# An antibody interface on hemerythrin

The binder covers a largely helical surface of hemerythrin from Pseudomonadota, along with adjoining loops. A patch of mostly nonpolar side chains lies in this surface, bordered by glutamates, glutamines and basic residues.

Target sequence: MPSTTATRSTAVRKSSTKASPRTPDAVTLLRADHKKVSDLFDQFEKSRSTAKKRQLVAQICQELTVHAQVEEEIFYPEVQAALRDKELVPEAKVEHQSIKDLIAAVEGVEPYGEDYDAKVKVMSEWVKHHVKEEQNEMFPKAKKSKLDLVELGQRLQSRKDELLAQYPTSH

Starting antibody Fv: VH: QVQLVQSGAEVKKPGASVKVSCKAFGYTFRLFNIHWVRQAPGQGLEWVGWIITNNGNTNYAQKFQGRVTMTRDTSISTAYMELSRLRSDDTAVYYCARYGFLWGSLNIWGQGTMVTVSS VL: DIQMTQSPSSVSASVGDRVTIACRASESIYLSLNWYQQRPGKAPQLLIYAASFRQSGVPSRFSGSGSGTDFTLTINSLQPEDFATYYCQQSRYQRSTFGGGTKLEIK

This is the structural model for those sequences.
Amino acid sequence: MPSTTATRSTAVRKSSTKASPRTPDAVTLLRADHKKVSDLFDQFEKSRSTAKKRQLVAQICQELTVHAQVEEEIFYPEVQAALRDKELVPEAKVEHQSIKDLIAAVEGVEPYGEDYDAKVKVMSEWVKHHVKEEQNEMFPKAKKSKLDLVELGQRLQSRKDELLAQYPTSH
Amino acid sequence: QVQLVQSGAEVKKPGASVKVSCKAFGYTFRLFNIHWVRQAPGQGLEWVGWIITNNGNTNYAQKFQGRVTMTRDTSISTAYMELSRLRSDDTAVYYCARYGFLWGSLNIWGQGTMVTVSS
Amino acid sequence: DIQMTQSPSSVSASVGDRVTIACRASESIYLSLNWYQQRPGKAPQLLIYAASFRQSGVPSRFSGSGSGTDFTLTINSLQPEDFATYYCQQSRYQRSTFGGGTKLEIK
């Protein structure tokens, strides 16, 4: 018998393109952003170096800004429309306002003394609160909706790449 | 205090080159990009280009392509803009500005360097 | 490149007045619109970022609004120190562009 056992299923390969690691769905992508920022805040808390603290705060601010921009431009409008939401998205936008104000407060400020550390601590607590609200309420509802989260994730990733090209300090 | 301090005024003849410096104080230079913006007398702001201070990559406005070179020296926290084959219409104040985290805003500006090109 | 059109090119107003300055982009820039104030003989200063957020130290009489292509800077209760030229700037793309400016003169 010719090599009938050499047959490879190409159907499995086609179905895996919807779950490609390079193009996570919208919720997976946003959760990854939240974890990355959480890890950076942890590193700041453990750091005793002024130079390292400046680097970490710069990274945190960039990650938060890019994350907030893609949410406000793409994710929130789609979720608000799909859920006909009158509460979760408006609340998240208000939380984004507070986070933007905290970013502005640490930008260009000397990283010395208790005032600076207190501002970063407050920022980390607001981000933690915001993340908890999104992950516990908004994201589960988005996953149960009719939104195509894979397609939405592709749009989010594409816009994130454009923004990162304007903020080259993320690496 | 966070600031950008630029080199002094220059007077040049047409065809010459000028190199303007921009020294950063009070922050980690390689973490923020530097933009250059010029303003002819009585005119508006015109974007010239940017440099990524960490790796030296640049992007220039099309009208300056081939005449402008932006560089930096991270060891002394200084950015440079060199404009060659000067013309009288290159007479302007040249600013450096720091690219902030929030929405690509230019949140710290140098004091400006007047470059006068006259025959 | 994105064209940024400001109007009016100049405006004359009295202390206490409300002044509105418009900026229009040739295509959508979402929220990536910044406003700068330039006092005579001085370098520009960031006033508003992301269309509507005030930079630290900017008085609350300054406000920005808009998204997409149409943006507005409003000054409530104009003060003598507000004599300046105001510029919008798009930061959506790597090759940034500025509006032509609006000169504010106080009577």

Every structure and effect described here is a computational prediction, unconfirmed by experiment. Numbering runs sequentially along each chain and follows no antibody convention. Binder residues are labelled heavy-chain or light-chain, and unlabelled residues belong to the target. Each variant is compared with the parent sequence, the best design up to that point.

## The heavy-chain loops and the nonpolar patch

The first variant combines heavy-chain Ile52Asn in CDR-H2 with heavy-chain Phe101Trp in CDR-H3. The predicted effect is strongly positive, and both substitutions are carried forward. The tryptophan keeps the phenylalanine's packing against Ala58, Cys61 and Glu107, trades Gln62 for Val57 and Ile103, and adds a backbone hydrogen bond to Thr65. The asparagine rests against Pro168, which the isoleucine only grazes, and heavy-chain Asn54 gains a hydrogen bond to the Thr169 backbone. Fuller packing at either site could explain the gain.

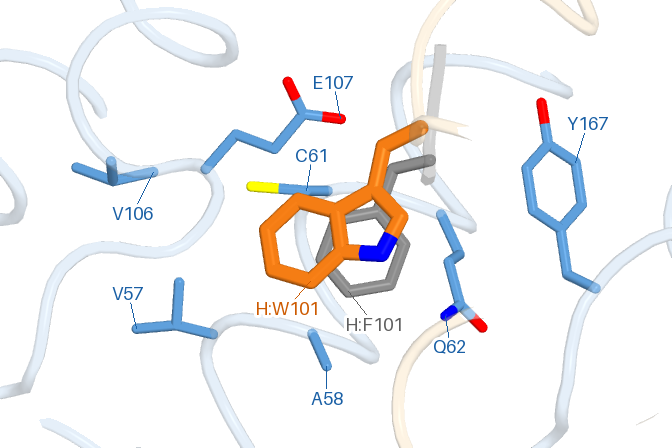
Heavy-chain Phe101Trp near Val57, Ala58, Cys61 and Glu107, with the old side chain gray, the new one orange and target residues blue. Only one of the repeated predictions is pictured each time, with dashes for its possible hydrogen bonds; the text counts only contacts that most of the models share.

Heavy-chain Asn33Val and Trp101Asn, together with light-chain Tyr93Asn, have a negative predicted effect. The small polar replacement for tryptophan hydrogen-bonds to Glu107 but abandons Val57, Ala58, Cys61 and Ile103. In CDR-H1, valine keeps Pro168 but loses a hydrogen bond to the Gln166 backbone, while the CDR-L3 position stays marginal. Uncovering the nonpolar patch is a likely cost.

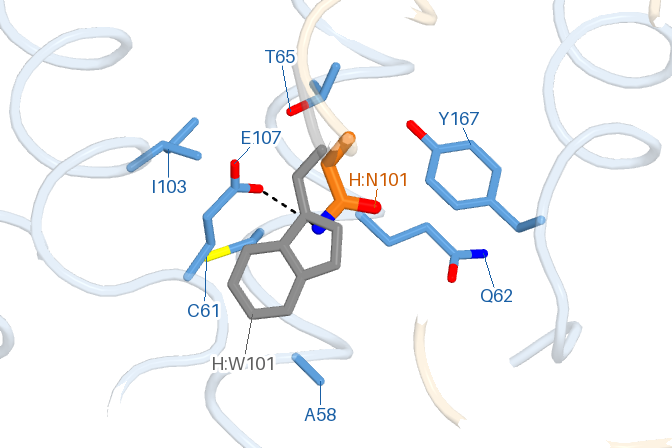
Heavy-chain Trp101Asn beside target Ala58, Cys61, Ile103, Glu107 and Tyr167.

For heavy-chain Gly26Thr, the predicted effect is neutral, so the parent sequence stands. This CDR-H1 glycine only brushes Gly108, and threonine adds an equally faint approach to Glu110. The position seems too peripheral for a small side chain to matter.

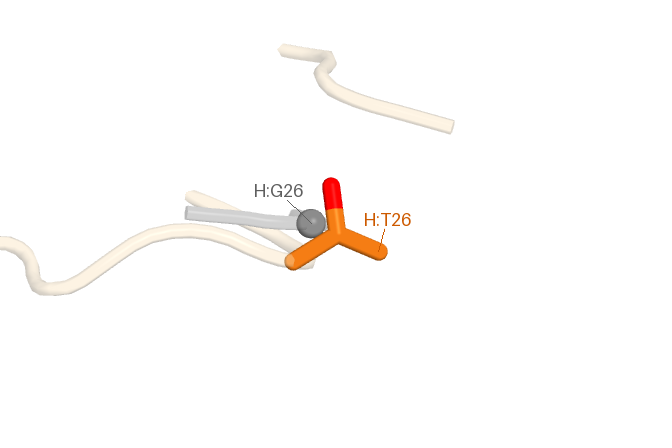
Heavy-chain Gly26Thr, with no target residue near enough to draw.

Heavy-chain Leu31Asn, also in CDR-H1, is likewise neutral in predicted effect and is not kept. Leucine lies against Arg54 and Ala58, whereas asparagine retains Ala58 and bonds to Gln62 through its backbone. Heavy-chain Trp101 gains packing while heavy-chain Asn54 loses its bond to Thr169, so small gains and losses may cancel.

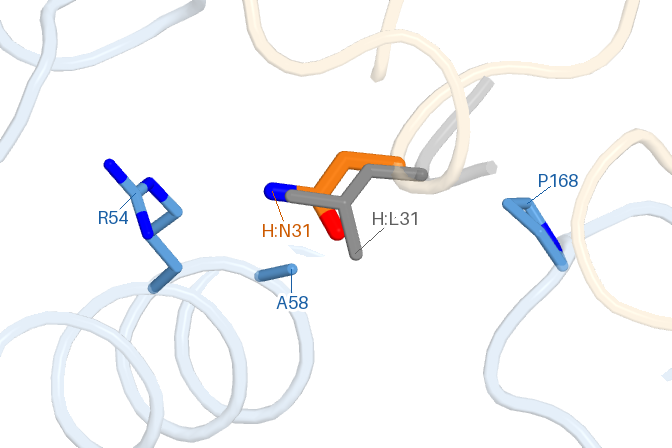
Heavy-chain Leu31Asn with target Arg54, Ala58 and Pro168.

## CDR-H3 and its neighbours

When heavy-chain Leu102Tyr is paired with light-chain Tyr30Arg, the predicted effect is strongly negative. In the parent sequence, the leucine fits against Lys100, Ile103 and Ala104, and the CDR-L1 tyrosine against Glu73. The variant cannot be placed reliably on the target, so its contacts are unknown. A ring may crowd the leucine's site, although losing the light-chain ring could also matter.

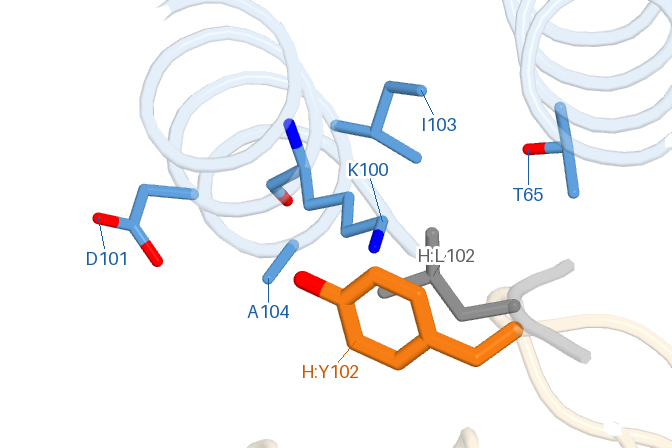
Heavy-chain Leu102Tyr laid onto the parent's pose, near target Thr65, Lys100, Ile103 and Ala104.

Heavy-chain Asn33His with heavy-chain Gly100Trp also has a strongly negative predicted effect. The original asparagine bonds to the Gln166 backbone and meets Pro168, while the glycine skims Glu107 and Tyr167. No trustworthy arrangement emerges for the variant. Glycine needs little room and permits unusual backbone angles, so tryptophan could distort CDR-H3, but the histidine may share responsibility.

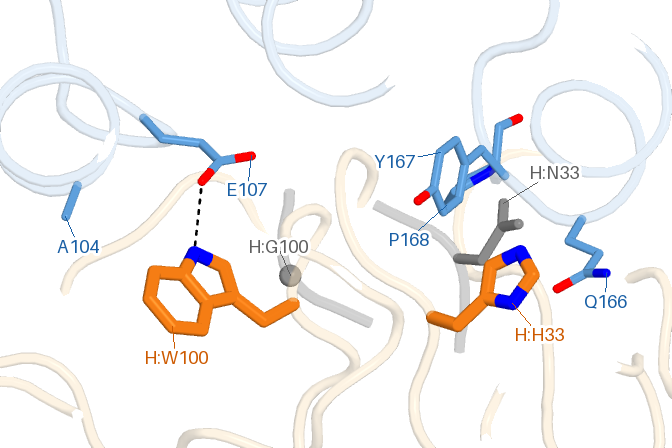
Heavy-chain Asn33His and Gly100Trp among target Glu107, Gln166, Tyr167 and Pro168.

The predicted effect of heavy-chain Phe32Tyr plus heavy-chain Trp103Phe is neutral, and neither is retained. Either CDR-H1 ring lies against Glu107. In CDR-H3, phenylalanine holds on to Thr65, Gln69 and Lys100 but lacks tryptophan's reach to Ala68 and Glu72. A smaller aromatic ring apparently covers enough of this surface.

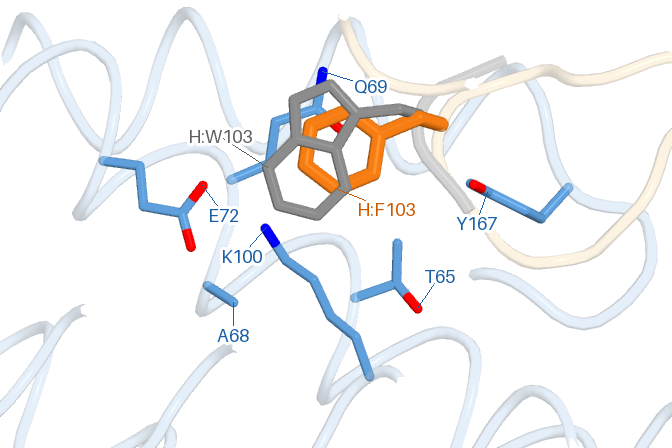
Heavy-chain Trp103Phe facing target Thr65, Ala68, Gln69, Glu72 and Lys100.

Combining heavy-chain Tyr99Trp and Leu102Phe with light-chain Leu31Val gives a large negative predicted effect. The tryptophan loses the tyrosine's hydrogen bond to Gln166 and its packing against Tyr167. Phenylalanine exchanges Ala104 for Thr65, and the shorter CDR-L1 valine lets go of Glu72. Heavy-chain Trp101 and Trp103 also lose contacts with Thr65, suggesting that added bulk shifts the loop.

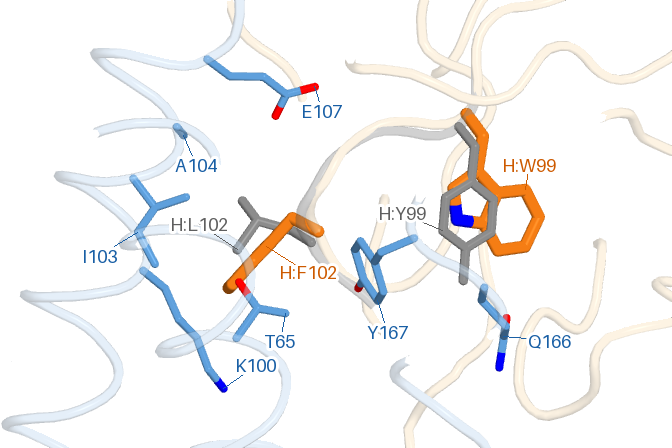
Heavy-chain Leu102Phe and Tyr99Trp with target Thr65, Lys100, Ile103, Gln166 and Tyr167.

Heavy-chain Gly104Asn has a neutral predicted effect and is set aside. Glycine is only just within reach of Tyr167, while asparagine packs and hydrogen-bonds with Gln166. However, heavy-chain Tyr99 loses its own bond to Gln166, among other shifts. A new hydrogen bond may add little when it displaces an existing one.

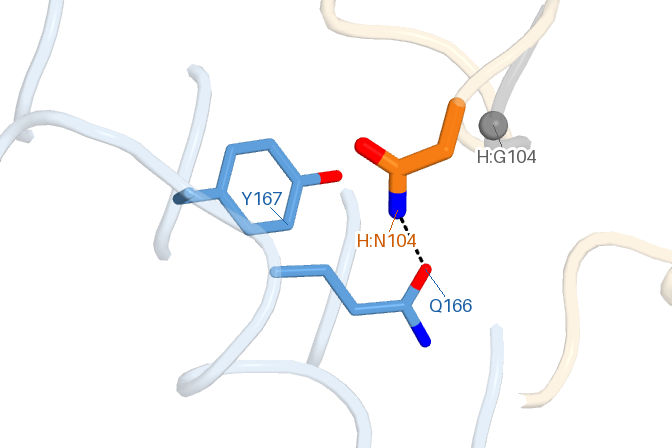
Heavy-chain Gly104Asn next to target Gln166 and Tyr167.

## The polar borders of the site

With light-chain Phe53Ser in CDR-L2, the predicted effect is positive, and serine enters the parent sequence. Phenylalanine leans on Gln97 and Lys100, whereas serine hydrogen-bonds to Gln97. Heavy-chain Trp101 also picks up Gln62. This substitution is made alone and so earns the credit, plausibly because a small hydroxyl group suits this polar edge better than a hydrophobic ring.

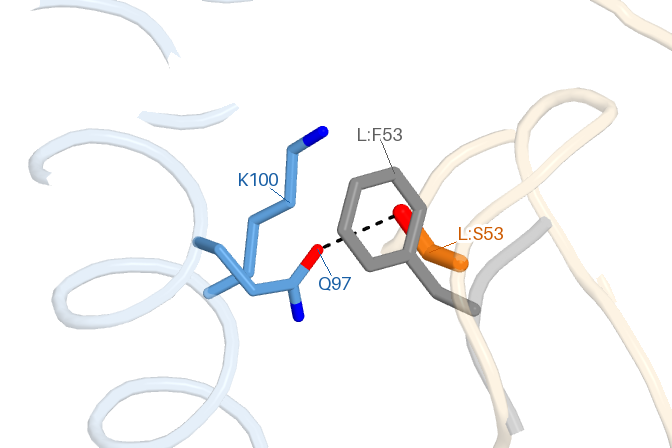
Light-chain Phe53Ser beside target Gln97 and Lys100.

Heavy-chain Gly26Tyr and Gly100Asp together produce a strongly negative predicted effect. The CDR-H1 glycine lies at the fringe of Gly108, and the CDR-H3 glycine at the fringe of Glu107 and Tyr167. The variant's placement is too uncertain to show new contacts. Aspartate could repel Glu107, though a need for glycine's compactness would also fit the tryptophan variant at that position.

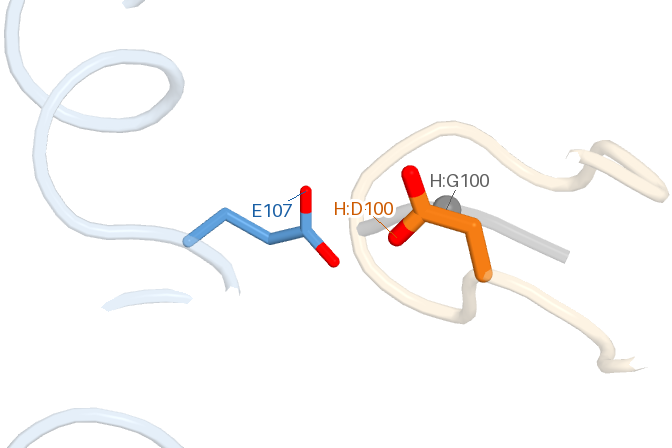
Heavy-chain Gly100Asp near target Glu107.

For heavy-chain Tyr99Gln and Ser105Arg with light-chain Arg54Leu, the predicted effect is positive, and all three are carried forward. The serine has no stable partner, but arginine reaches from CDR-H3 to form a salt bridge with Glu107. Glutamine gives up the tyrosine's packing against Gln166 and bonds to that residue's backbone. The CDR-L2 position makes no lasting contact either way. The salt bridge is an appealing explanation, although no variant isolates it.

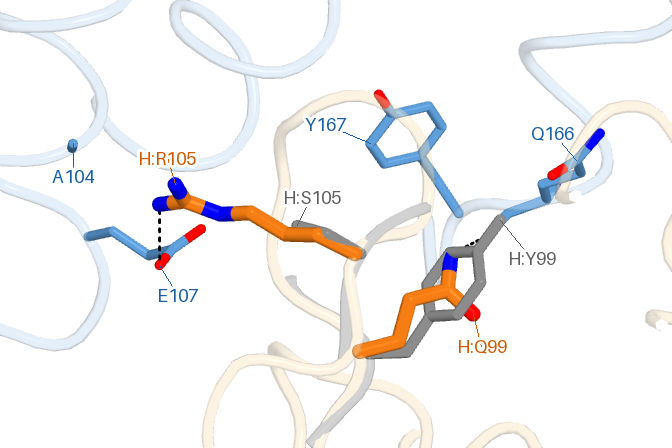
Heavy-chain Tyr99Gln and Ser105Arg with target Ala104, Glu107, Gln166 and Tyr167.

Heavy-chain Gln99Thr and Trp103Pro, joined by light-chain Tyr93Arg, are strongly negative in predicted effect. Threonine loses the bond to Gln166. Proline leaves the tryptophan's site around Thr65 and Gln69 for Leu163, Gln166 and Tyr167, and CDR-H1 loses contacts with Arg54 and Ala58, suggesting that the binder has shifted. The new CDR-L3 arginine turns packing against Glu162 into a salt bridge, which evidently cannot compensate.

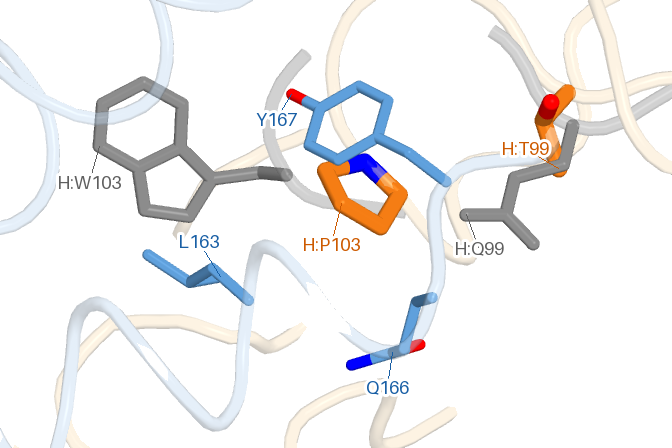
Heavy-chain Trp103Pro and Gln99Thr near target Leu163, Gln166 and Tyr167, with the old binder laid onto the new pose.

## The light-chain framework and CDR-L1

Light-chain Tyr49Lys, a framework substitution, has a large negative predicted effect on its own. Tyrosine makes only glancing contact with Gln97, Lys100 and Asp101, and lysine makes none that persists. These contacts do not explain so large a loss. The ring may support neighbouring loops, or a positive charge may be unwelcome near Lys100.

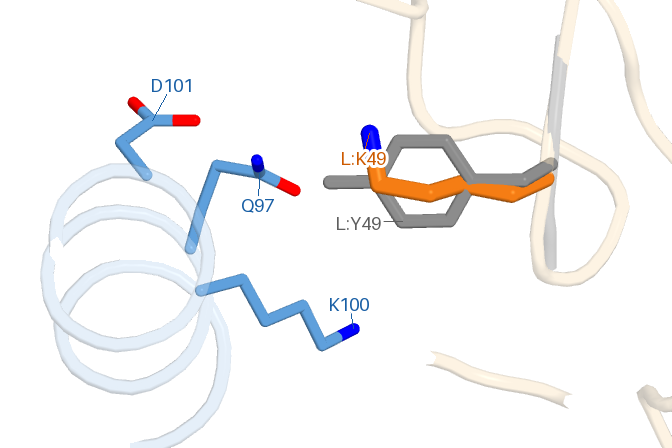
Light-chain Tyr49Lys with target Gln97, Lys100 and Asp101.

For light-chain Glu27Trp, the predicted effect is neutral, and glutamate stays. Neither residue at this CDR-L1 position holds a consistent contact, although light-chain Arg92 gains packing against Arg159. Even a drastic change in chemistry can apparently pass unnoticed outside the interface.

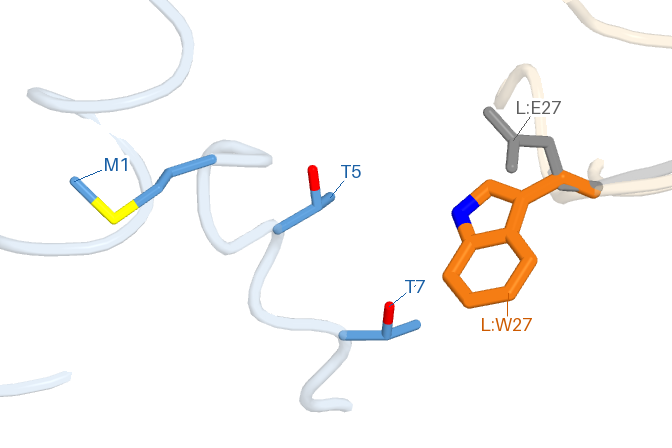
Light-chain Glu27Trp shown with target Met1, Thr5 and Thr7.

## The aromatic centre and its flanks

Heavy-chain Trp101Tyr and Trp103Tyr together have a neutral predicted effect, so both tryptophans remain. Heavy-chain Tyr101 loses Val57 and Ala58 but meets Ile103 and preserves the backbone bonds to Glu107 and Tyr167. Heavy-chain Tyr103 packs less widely, keeping Gln69, and hydrogen-bonds to Glu72. Both sites seem to accept more than one kind of aromatic ring.

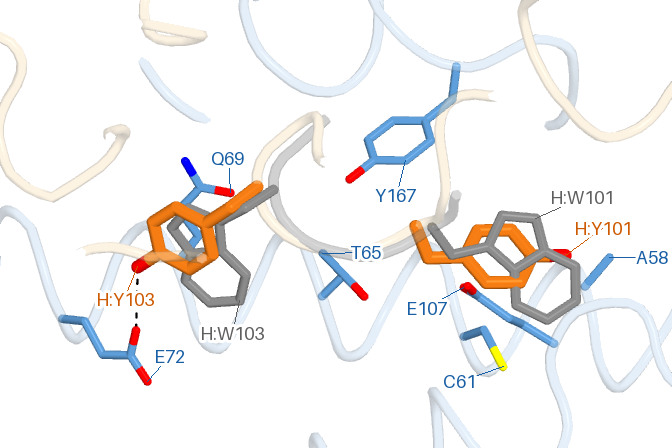
Heavy-chain Trp101Tyr and Trp103Tyr among target Cys61, Gln69, Glu72, Glu107 and Tyr167.

With heavy-chain Leu31Tyr and Arg98Glu plus light-chain Tyr30Phe, the predicted effect is negative. The new CDR-H1 tyrosine still meets Arg54 and Ala58, and the CDR-L1 phenylalanine still meets Glu73 and Arg159. The charge reversal in CDR-H3, however, removes a salt bridge to Glu107. That is the likeliest cause, though it is not tested alone.

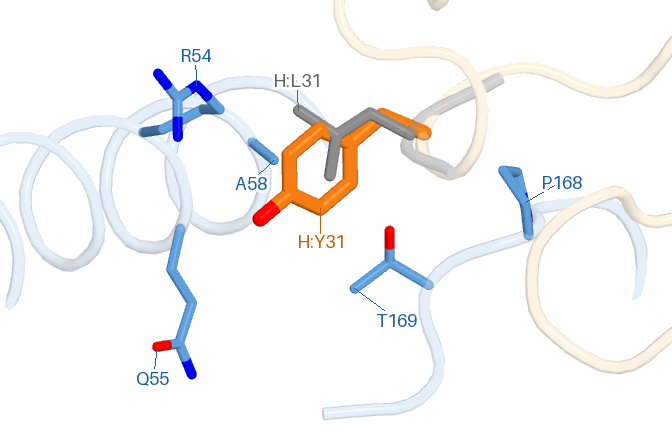
Heavy-chain Leu31Tyr near target Arg54, Gln55, Ala58 and Pro168.

## The whole interface

The best design carries heavy-chain Ile52Asn, Tyr99Gln, Phe101Trp and Ser105Arg, with light-chain Phe53Ser and Arg54Leu. Relative to the start, their combined predicted effect is strongly positive, and the interface is modelled with confidence.

Best design: VH: QVQLVQSGAEVKKPGASVKVSCKAFGYTFRLFNIHWVRQAPGQGLEWVGWINTNNGNTNYAQKFQGRVTMTRDTSISTAYMELSRLRSDDTAVYYCARQGWLWGRLNIWGQGTMVTVSS VL: DIQMTQSPSSVSASVGDRVTIACRASESIYLSLNWYQQRPGKAPQLLIYAASSLQSGVPSRFSGSGSGTDFTLTINSLQPEDFATYYCQQSRYQRSTFGGGTKLEIK

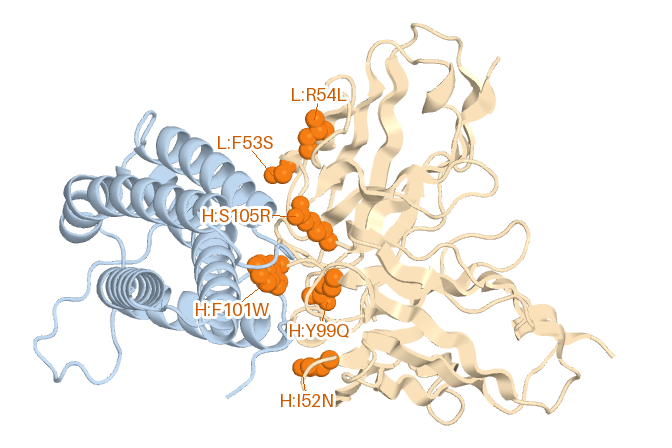
The whole final complex, with the target pale blue, the binder pale orange and side chains that differ from the start as orange spheres.

The predictions favor an interface built around CDR-H3. They suggest an aromatic ring at heavy-chain position 101 over Cys61 and its neighbours, leucine at heavy-chain 102 against Ile103 and Ala104, and another ring at heavy-chain 103 beside Gln69. Tryptophan serves at both aromatic positions, and a pair of tyrosines does about as well.

Around this centre, the favored design offers arginines at heavy-chain 98 and 105 to Glu107. Amide side chains at heavy-chain 33 and 99 bond to the Gln166 backbone, heavy-chain Asn52 meets Pro168, and a small polar serine at light-chain 53 bonds to Gln97.

The clearest substitution to avoid is light-chain Tyr49Lys. Less directly, because the evidence comes from combined substitutions, the predictions disfavor replacing heavy-chain Gly100, putting a ring at heavy-chain 102, removing the rings at heavy-chain 101 or 103, and placing an acidic side chain near the target's Glu107.